How does a small protein hold a surface where acidic and basic side chains lie close together, beside a loop with exposed backbone and a tyrosine ring? It has to suit both kinds of charge while also finding nonpolar surface to cover. That is the problem posed by this site on chorismate mutase from Acidobacteriaceae.

The target sequence is: MSETGSTELELADWRTKIDAIDEQIVKLISERAAAATAIGEIKHRSGLAVYEPQREQNVFDHVKRVNPGPLPDQEMQHIYERLIDVMRSLQKKR

The starting design, a 90-residue minibinder, is: MSFEELKAEILRIAQEMGLPEFRKLLEKAKDKGKLGELLENHLNEVMDPLYDKYIPKAKDPRKARRVLWEVYKIMKKIMQEMIKEFLASQ

Co-folded model of the target and the binder:
Amino acid sequence: MSETGSTELELADWRTKIDAIDEQIVKLISERAAAATAIGEIKHRSGLAVYEPQREQNVFDHVKRVNPGPLPDQEMQHIYERLIDVMRSLQKKR
Amino acid sequence: MSFEELKAEILRIAQEMGLPEFRKLLEKAKDKGKLGELLENHLNEVMDPLYDKYIPKAKDPRKARRVLWEVYKIMKKIMQEMIKEFLASQ
């Protein structure tokens, strides 16, 4: 078998691992979305604002603190900015 | 629009929306031990419509988010000073 065949097998192995990781990410994002919806219900019943800038900042600080790499901290925050915007959108919907 | 221009615009709006009402909330407050919670809840209510106005359709939502955070910090400091002044007047 040539080097090209070995390269294809190595790539396939990594792609299989990524697929499994993506399944876990989707599951956790879905669990986070369920929590966000439940929090949104509480906020609506209690007359609380959906946007909480201090809580948002605390989330960014936390995920940067626990980030093991190799993704840089600021890129981790950029991902969470989009994630939080989506989660907030769920809380705005009735 | 530059960061500083956007910050000045949003800060002006936040002050107009929020400071007179916060004064009224302080005067009506029954539990002086919960003024920090009163501040946070009110400030979140001030900031919520500003998020809706400036983030979803922004050409640069990261800049707009940074501006909103800066405005929040400034407003919080102003409202903390209003609490100090209110308590000193009791």
């Amino acid at each position: 078998m040539s080097e090209t065949g070995s390269t294809e097998l190595e790539l396939a192995d990594w792609r299989t691992k990524i697929d499994a990781i993506d399944e876990q990410i989707v599951k956790l994002i879905s669990e986070r979305a369920a929590a966000a919806t439940a929090i949104g219900e509480i906020k609506h019943r209690s007359g609380l604002a959906v946007y909480e800038p201090q809580r948002e900042q605390n989330v960014f600080d936390h995920v940067k603190r626990v980030n093991p790499g190799p993704l840089p901290d600021q890129e981790m925050q950029h991902i969470y900015e989009r994630l939080i915007d989506v989660m907030r959108s769920l809380q705005k919907k009735r | 629009m530059s960061f500083e221009e956007l910050k000045a615009e949003i800060l002006r709006i936040a002050q107009e929306m929020g400071l007179p009402e916060f004064r009224k909330l302080l005067e009506k407050a029954k539990d002086k031990g919960k003024l920090g919670e009163l501040l946070e809840n009110h400030l979140n209510e001030v900031m919520d419509p500003l998020y809706d106005k400036y983030i979803p359709k922004a050409k640069d939502p990261r800049k707009a988010r940074r501006v909103l955070w800066e405005v929040y910090k400034i407003m919080k400091k102003i409202m903390q000073e209003m609490i100090k002044e209110f308590l000193a007047s009791q």

Every structure and outcome here is computed, with no affinity measurement behind it.

At the start, the binder's second helix lies along a target loop containing A49, Y51 and E52, and reaches the target's D85, R88 and K92. Its third helix meets the target's P53, Q54, E56, Q57, F60, H78, E81 and D85. Each round applies its swaps to the best design so far and is compared with that design.

What happens with R62K, in the binder's third helix?

Result: The variant comes out far behind in the prediction. Binder R62 rests against target H78 and forms a salt bridge with target E81, whereas with lysine the complex cannot be modelled with confidence. Lysine keeps the charge, so arginine's reach or its flat, hydrogen-bonding tip probably matters too.

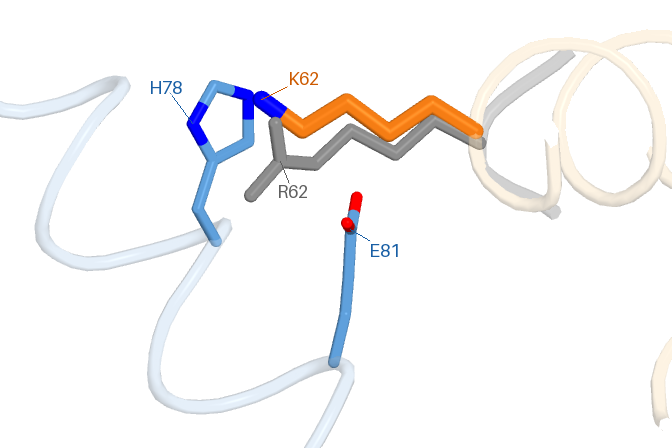
R62K overlaid on the earlier pose near target H78 and E81, with the old side chain gray, the new one orange and target residues blue. In every panel, a dashed line is a polar contact in that particular model; the text counts only contacts that most of the models share.

How does the binder fare with Y51F and R62E together?

Result: The prediction puts this pair far behind, with no reliable placement. Phenylalanine lacks the hydroxyl through which binder Y51 hydrogen-bonds to target D85, and glutamate at 62 would face the like-charged target E81. Either swap could be responsible.

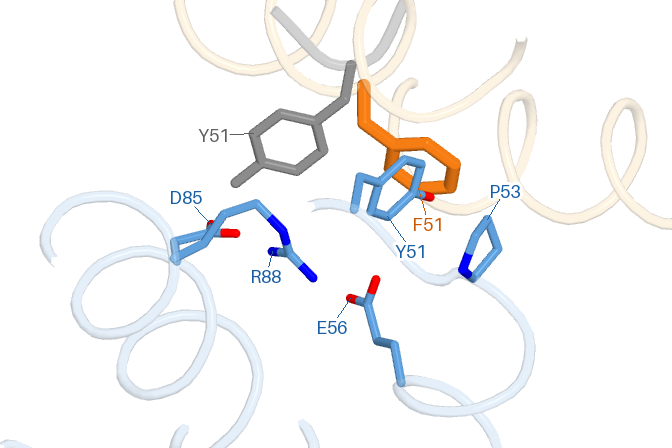
Y51F overlaid on the earlier pose near target Y51, D85 and R88.

What about R62Q with Y72F, both in the third helix?

Result: This design comes out far behind, and its position on the target is uncertain. Glutamine cannot make the salt bridge to target E81. Phenylalanine keeps the ring that binder Y72 lays against target P53 and Q54, but drops its hydroxyl. The two effects cannot be separated.

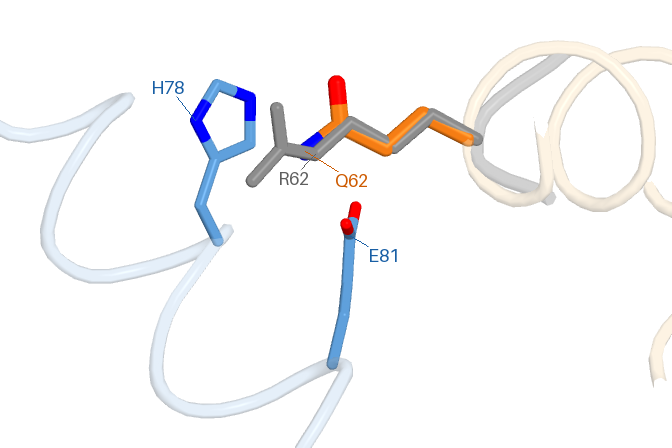
R62Q overlaid on the earlier pose beside target H78 and E81.

What does R65Y do in the same helix?

Result: It falls far behind in the prediction. Binder R65 pairs with target E56 and D85 and leans on target F60 and E81, despite the positive target R88 nearby. Tyrosine yields no trustworthy complex, which suggests that this acidic cluster needs a positive partner more than a ring.

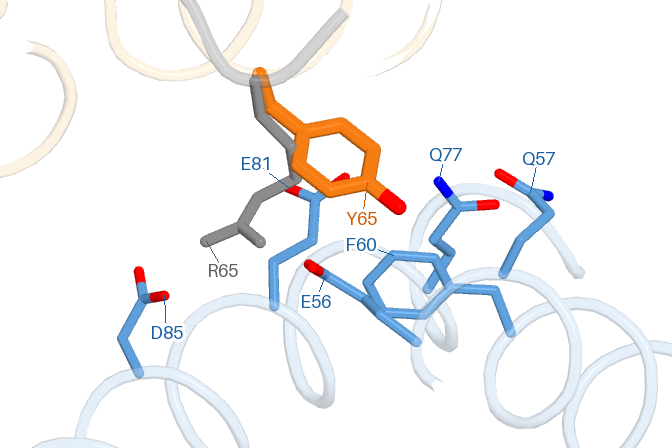
R65Y overlaid on the earlier pose among target E56, F60, E81 and D85.

And D48F, in the binder's second helix?

Result: The prediction places it far behind, without a dependable pose. Binder D48 nestles against target A49 and Y51, hydrogen-bonds to the backbone of that tyrosine and forms a salt bridge with target K92. Phenylalanine can make neither polar link and may be too bulky beside the loop.

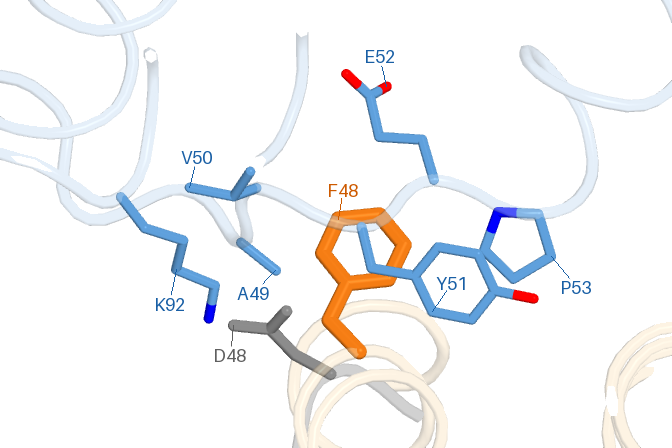
D48F overlaid on the earlier pose near target A49, V50, Y51 and K92.

How does E45K, also in the second helix, turn out?

Result: It comes out ahead in the prediction and becomes the best design so far. The glutamate only grazes target G47 and A49, while the lysine hydrogen-bonds to the backbone of G47. A lysine can donate to a backbone carbonyl where a glutamate cannot, which plausibly helps secure the loop. Elsewhere, binder R62 gains a hydrogen bond to target H78.

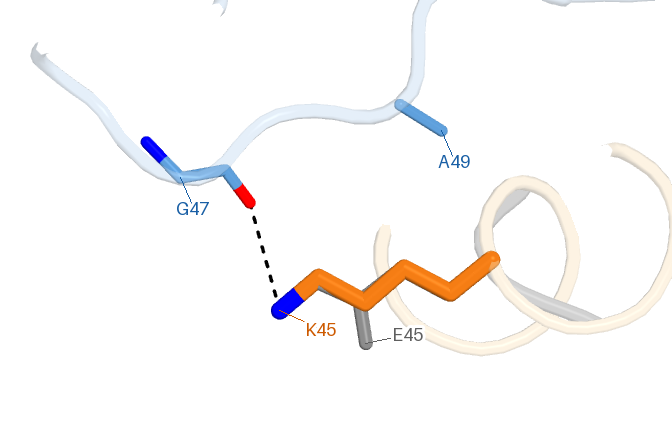
E45K beside target G47 and A49.

With K45 carried forward, what comes of Y51T and R65Q?

Result: Together they land far behind, and no convincing complex is predicted. Threonine lacks the ring that binder Y51 sets against target Y51 and R88, and is probably too short to hydrogen-bond to D85 and R88 as the tyrosine does here. Glutamine gives up the salt bridges to target E56 and D85. Both losses may contribute.

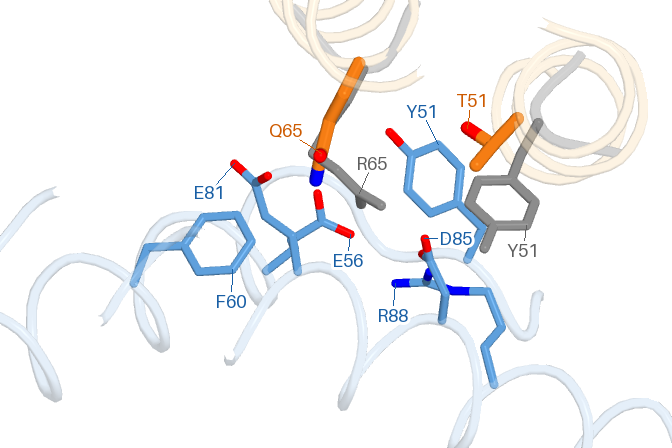
R65Q and Y51T overlaid on the earlier pose near target Y51, E56, D85 and R88.

What follows from D48Q?

Result: The design comes out far behind in the prediction. Glutamine still touches target A49 and Y51, and now hydrogen-bonds to the backbone of both V50 and Y51, but the salt bridge to target K92 is gone. Binder M47 also loses touch with target P53, R65 with target F60, and R62 loses its hydrogen bond to target H78. The longer side chain may shift how the whole binder sits.

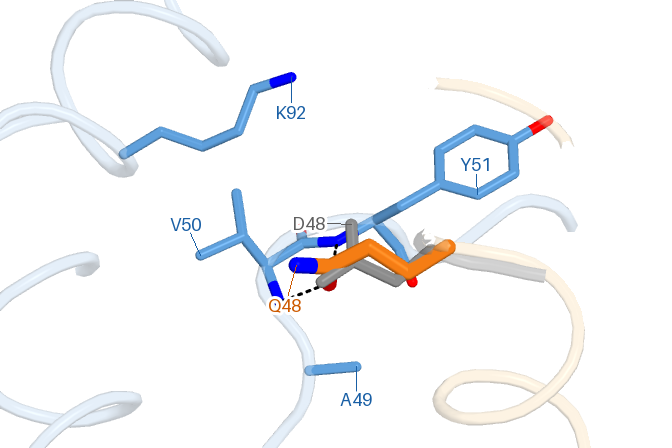
D48Q beside target A49, V50, Y51 and K92.

What is the effect of E81K in the binder's third helix?

Result: It comes out about level and is not kept. Neither glutamate nor lysine at this binder position makes lasting contact with the target, which probably explains why reversing the charge matters so little.

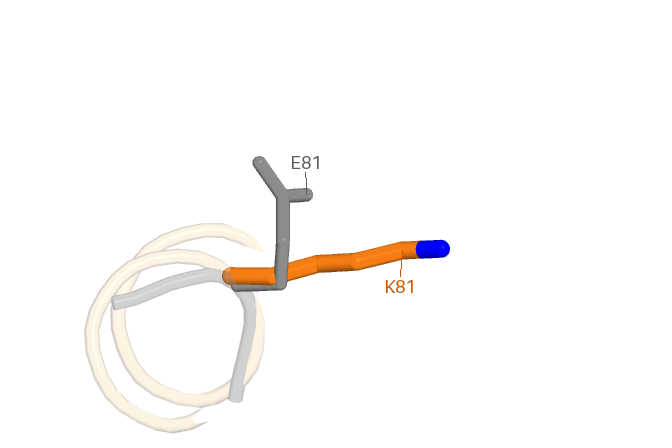
E81K on the binder, with no target residue close enough to draw.

How does D48Q do when paired with V67I?

Result: The pair finishes far behind in the prediction. Binder Q48 again bonds to the backbone of target V50 and Y51 without pairing with K92, and binder M47 again loses target P53. Position 67 has no steady contact before or after, and its extra carbon does not offset the glutamine.

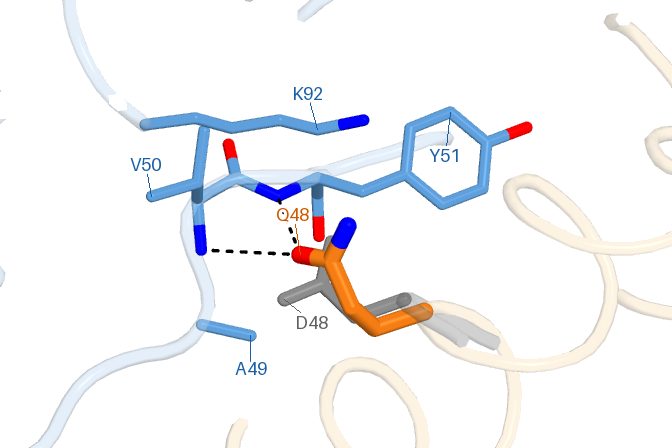
D48Q with target A49, V50, Y51 and K92 around it.

What does M47R bring to the second helix?

Result: Far behind is where the prediction leaves it, with the binding pose unresolved. Binder M47 lies against the rings of target Y51 and P53. A flexible, nonpolar side chain suits that patch, and arginine probably brings a charge that is costly to bury there.

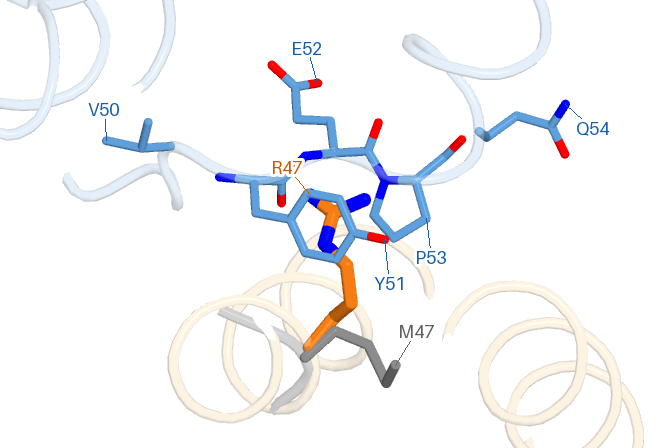
M47R overlaid on the earlier pose near target Y51, E52 and P53.

What if L39Q accompanies D48Q?

Result: This combination comes out far behind, with no credible pose. Position 48 gives up the charge that pairs with target K92, a swap that already trails alone. Binder L39 makes no steady target contact, so any further harm may come from disturbing the binder's own packing.

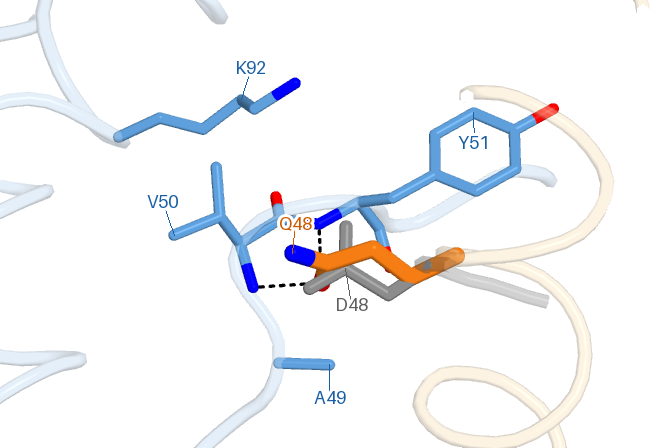
D48Q near target A49, V50, Y51 and K92.

How does P20E, in the binder's first helix, compare?

Result: The prediction has it roughly even, and it is not adopted. Both the proline and the glutamate stay clear of the interface, so there is little for the target to respond to.

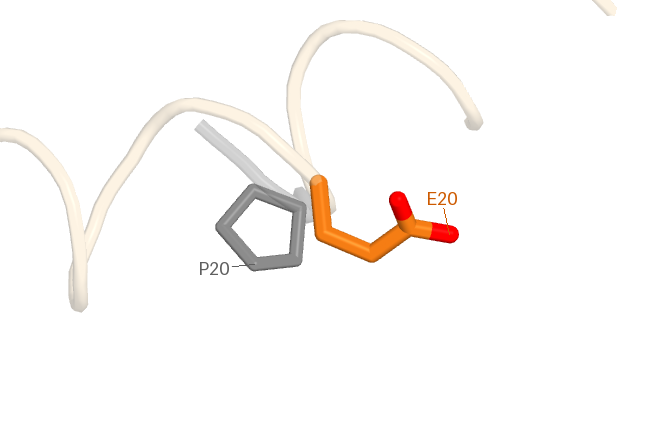
P20E on the binder, with no target residue near enough to show.

What happens when D48Q is combined with A64G?

Result: The pair comes out ahead in the prediction and becomes the best design so far. Binder Q48 touches target Y51 and hydrogen-bonds to the backbone of V50 and Y51, again without the K92 salt bridge. This time binder M47 keeps target P53, and binder N41 gains contact with target L48.

Since D48Q alone falls far behind on the same background, A64G makes the difference in this pairing. Position 64 has no steady target contact, so the reason is unclear. Removing a methyl group might let the helices settle around the longer glutamine. A64G is not tested alone.

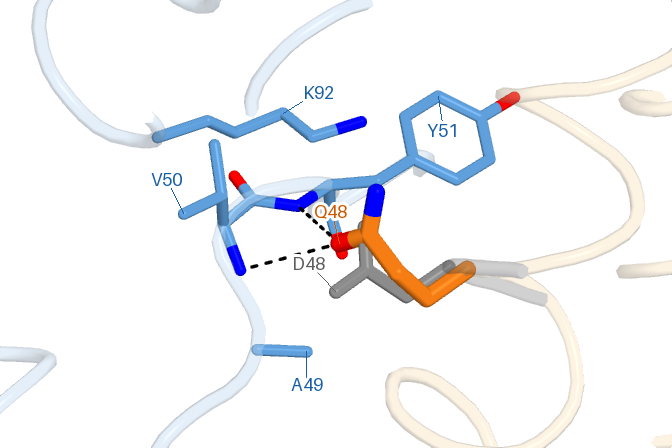
D48Q alongside target A49, V50, Y51 and K92.

With Q48 and G64 now in place, what does N44K do?

Result: It drops far behind in the prediction, and the binder has no well-defined placement. Binder N44 sits against target E52, so a lysine might seem a natural partner. Perhaps the longer chain does not fit so close to the loop, or its charge sits poorly beside binder K45.

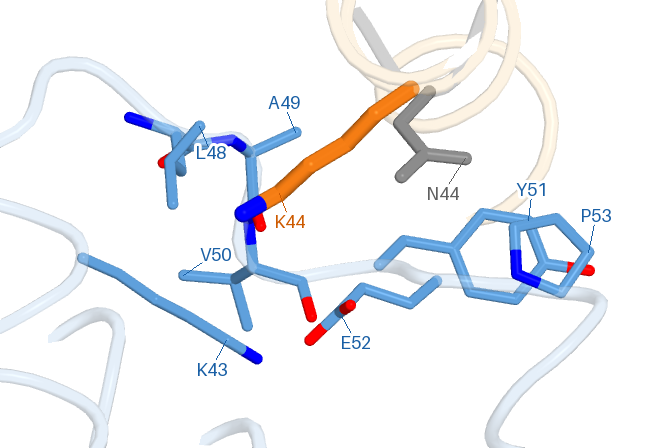
N44K overlaid on the earlier pose near target L48, A49, Y51 and E52.

And H42F, in the second helix?

Result: This swap comes out ahead, giving a new best design so far. Neither residue touches the target steadily, so the contacts do not explain the predicted gain. The more hydrophobic ring may firm up the binder's own fold.

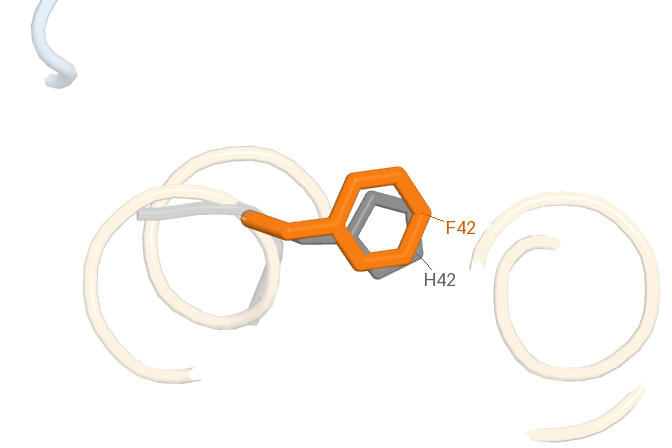
H42F on the binder, with no target residue within drawing range.

Keeping F42, what is the outcome of D52S?

Result: The prediction puts it behind. The salt bridge from binder D52 to target K92 becomes a neutral hydrogen bond, and binder Q48 stops packing against target Y51. With position 48 now uncharged, D52 is the remaining acidic partner for K92, and serine appears to be a weaker substitute.

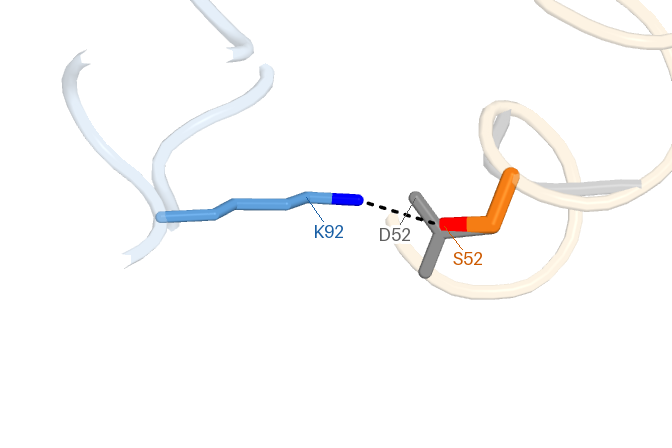
D52S beside target K92.

How do N44T and R62Q fare together?

Result: They come out far behind, with no complex predicted confidently. Threonine puts a branched side chain against target E52, and glutamine removes the charge from a position that engages target H78 and E81. Every variant that replaces binder R62 trails badly, which casts suspicion on R62Q, though N44T may share the blame.

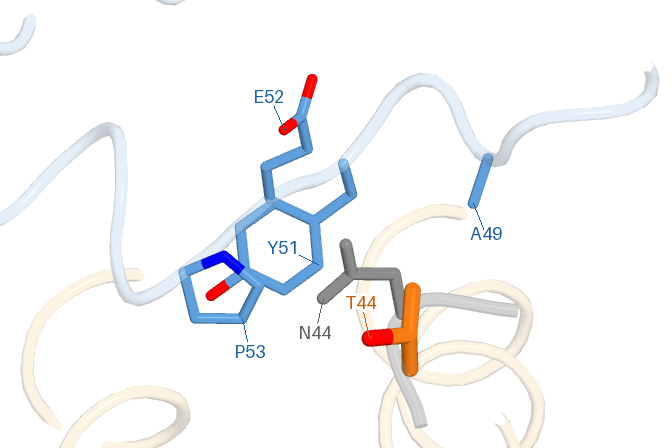
N44T near target A49, Y51, E52 and P53.

What about Y51W with D52Y, neighbors in the second helix?

Result: In the prediction, this pair comes out behind. Tryptophan still covers target Y51, D85 and R88 but loses the hydrogen bond to D85. Tyrosine at 52 rests on target K92 with no salt bridge. Binder Q48 gains contact with target A49, and R65 a hydrogen bond to the backbone of target E81. However, R62 loses its hydrogen bond to target H78, R65 its packing on target E56, and L68 its contact with target Y51. The larger rings seem not to repay the lost polar links, though neither swap is isolated.

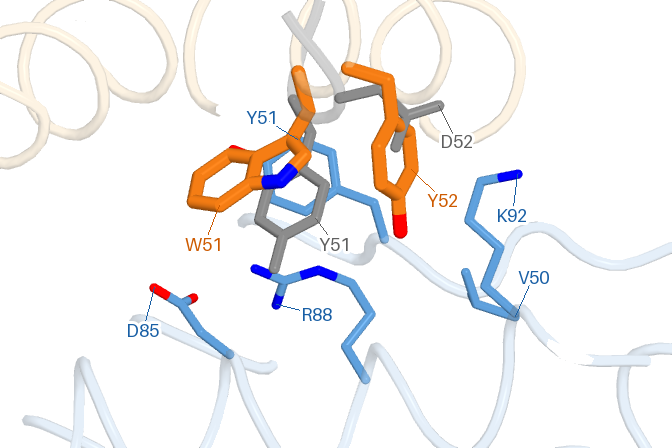
Y51W and D52Y near target Y51, D85, R88 and K92.

The best design overall carries H42F, E45K, D48Q and A64G. It comes out far ahead of the start in the prediction, with a confidently modelled interface.

Its sequence is: MSFEELKAEILRIAQEMGLPEFRKLLEKAKDKGKLGELLENFLNKVMQPLYDKYIPKAKDPRKGRRVLWEVYKIMKKIMQEMIKEFLASQ

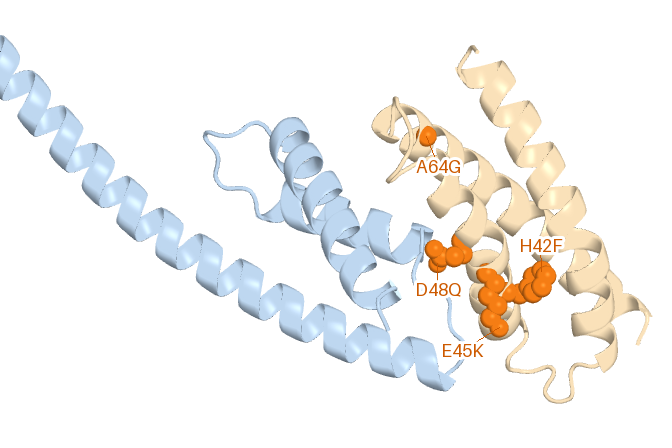
The whole final complex, with the target pale blue, the binder pale orange and side chains that differ from the start as orange spheres.

What does this target want from a binder? The predictions favor arginine at binder positions 62 and 65, the first facing target H78 and E81 and the second reaching target E56 and D85. They favor aspartate at 52 for target K92 and, on evidence from paired swaps only, tyrosine at 51 to cover target Y51 and R88 while bonding to D85. Nonpolar methionine at 47 suits target Y51 and P53. Binder L68, W69 and Y72 extend the packing over target Y51, P53, Q54 and Q57, though none is varied alone.

Along the target loop, the predictions favor a compact asparagine at binder position 44 and side chains that bond to backbone: lysine at 45, and either aspartate at 48 or glutamine there together with glycine at 64. Phenylalanine at 42 helps without touching the target. They disfavor replacing either arginine, even R62 with lysine, putting arginine at 47 or lysine at 44, placing a bulky ring at 48, and removing the charge at 52.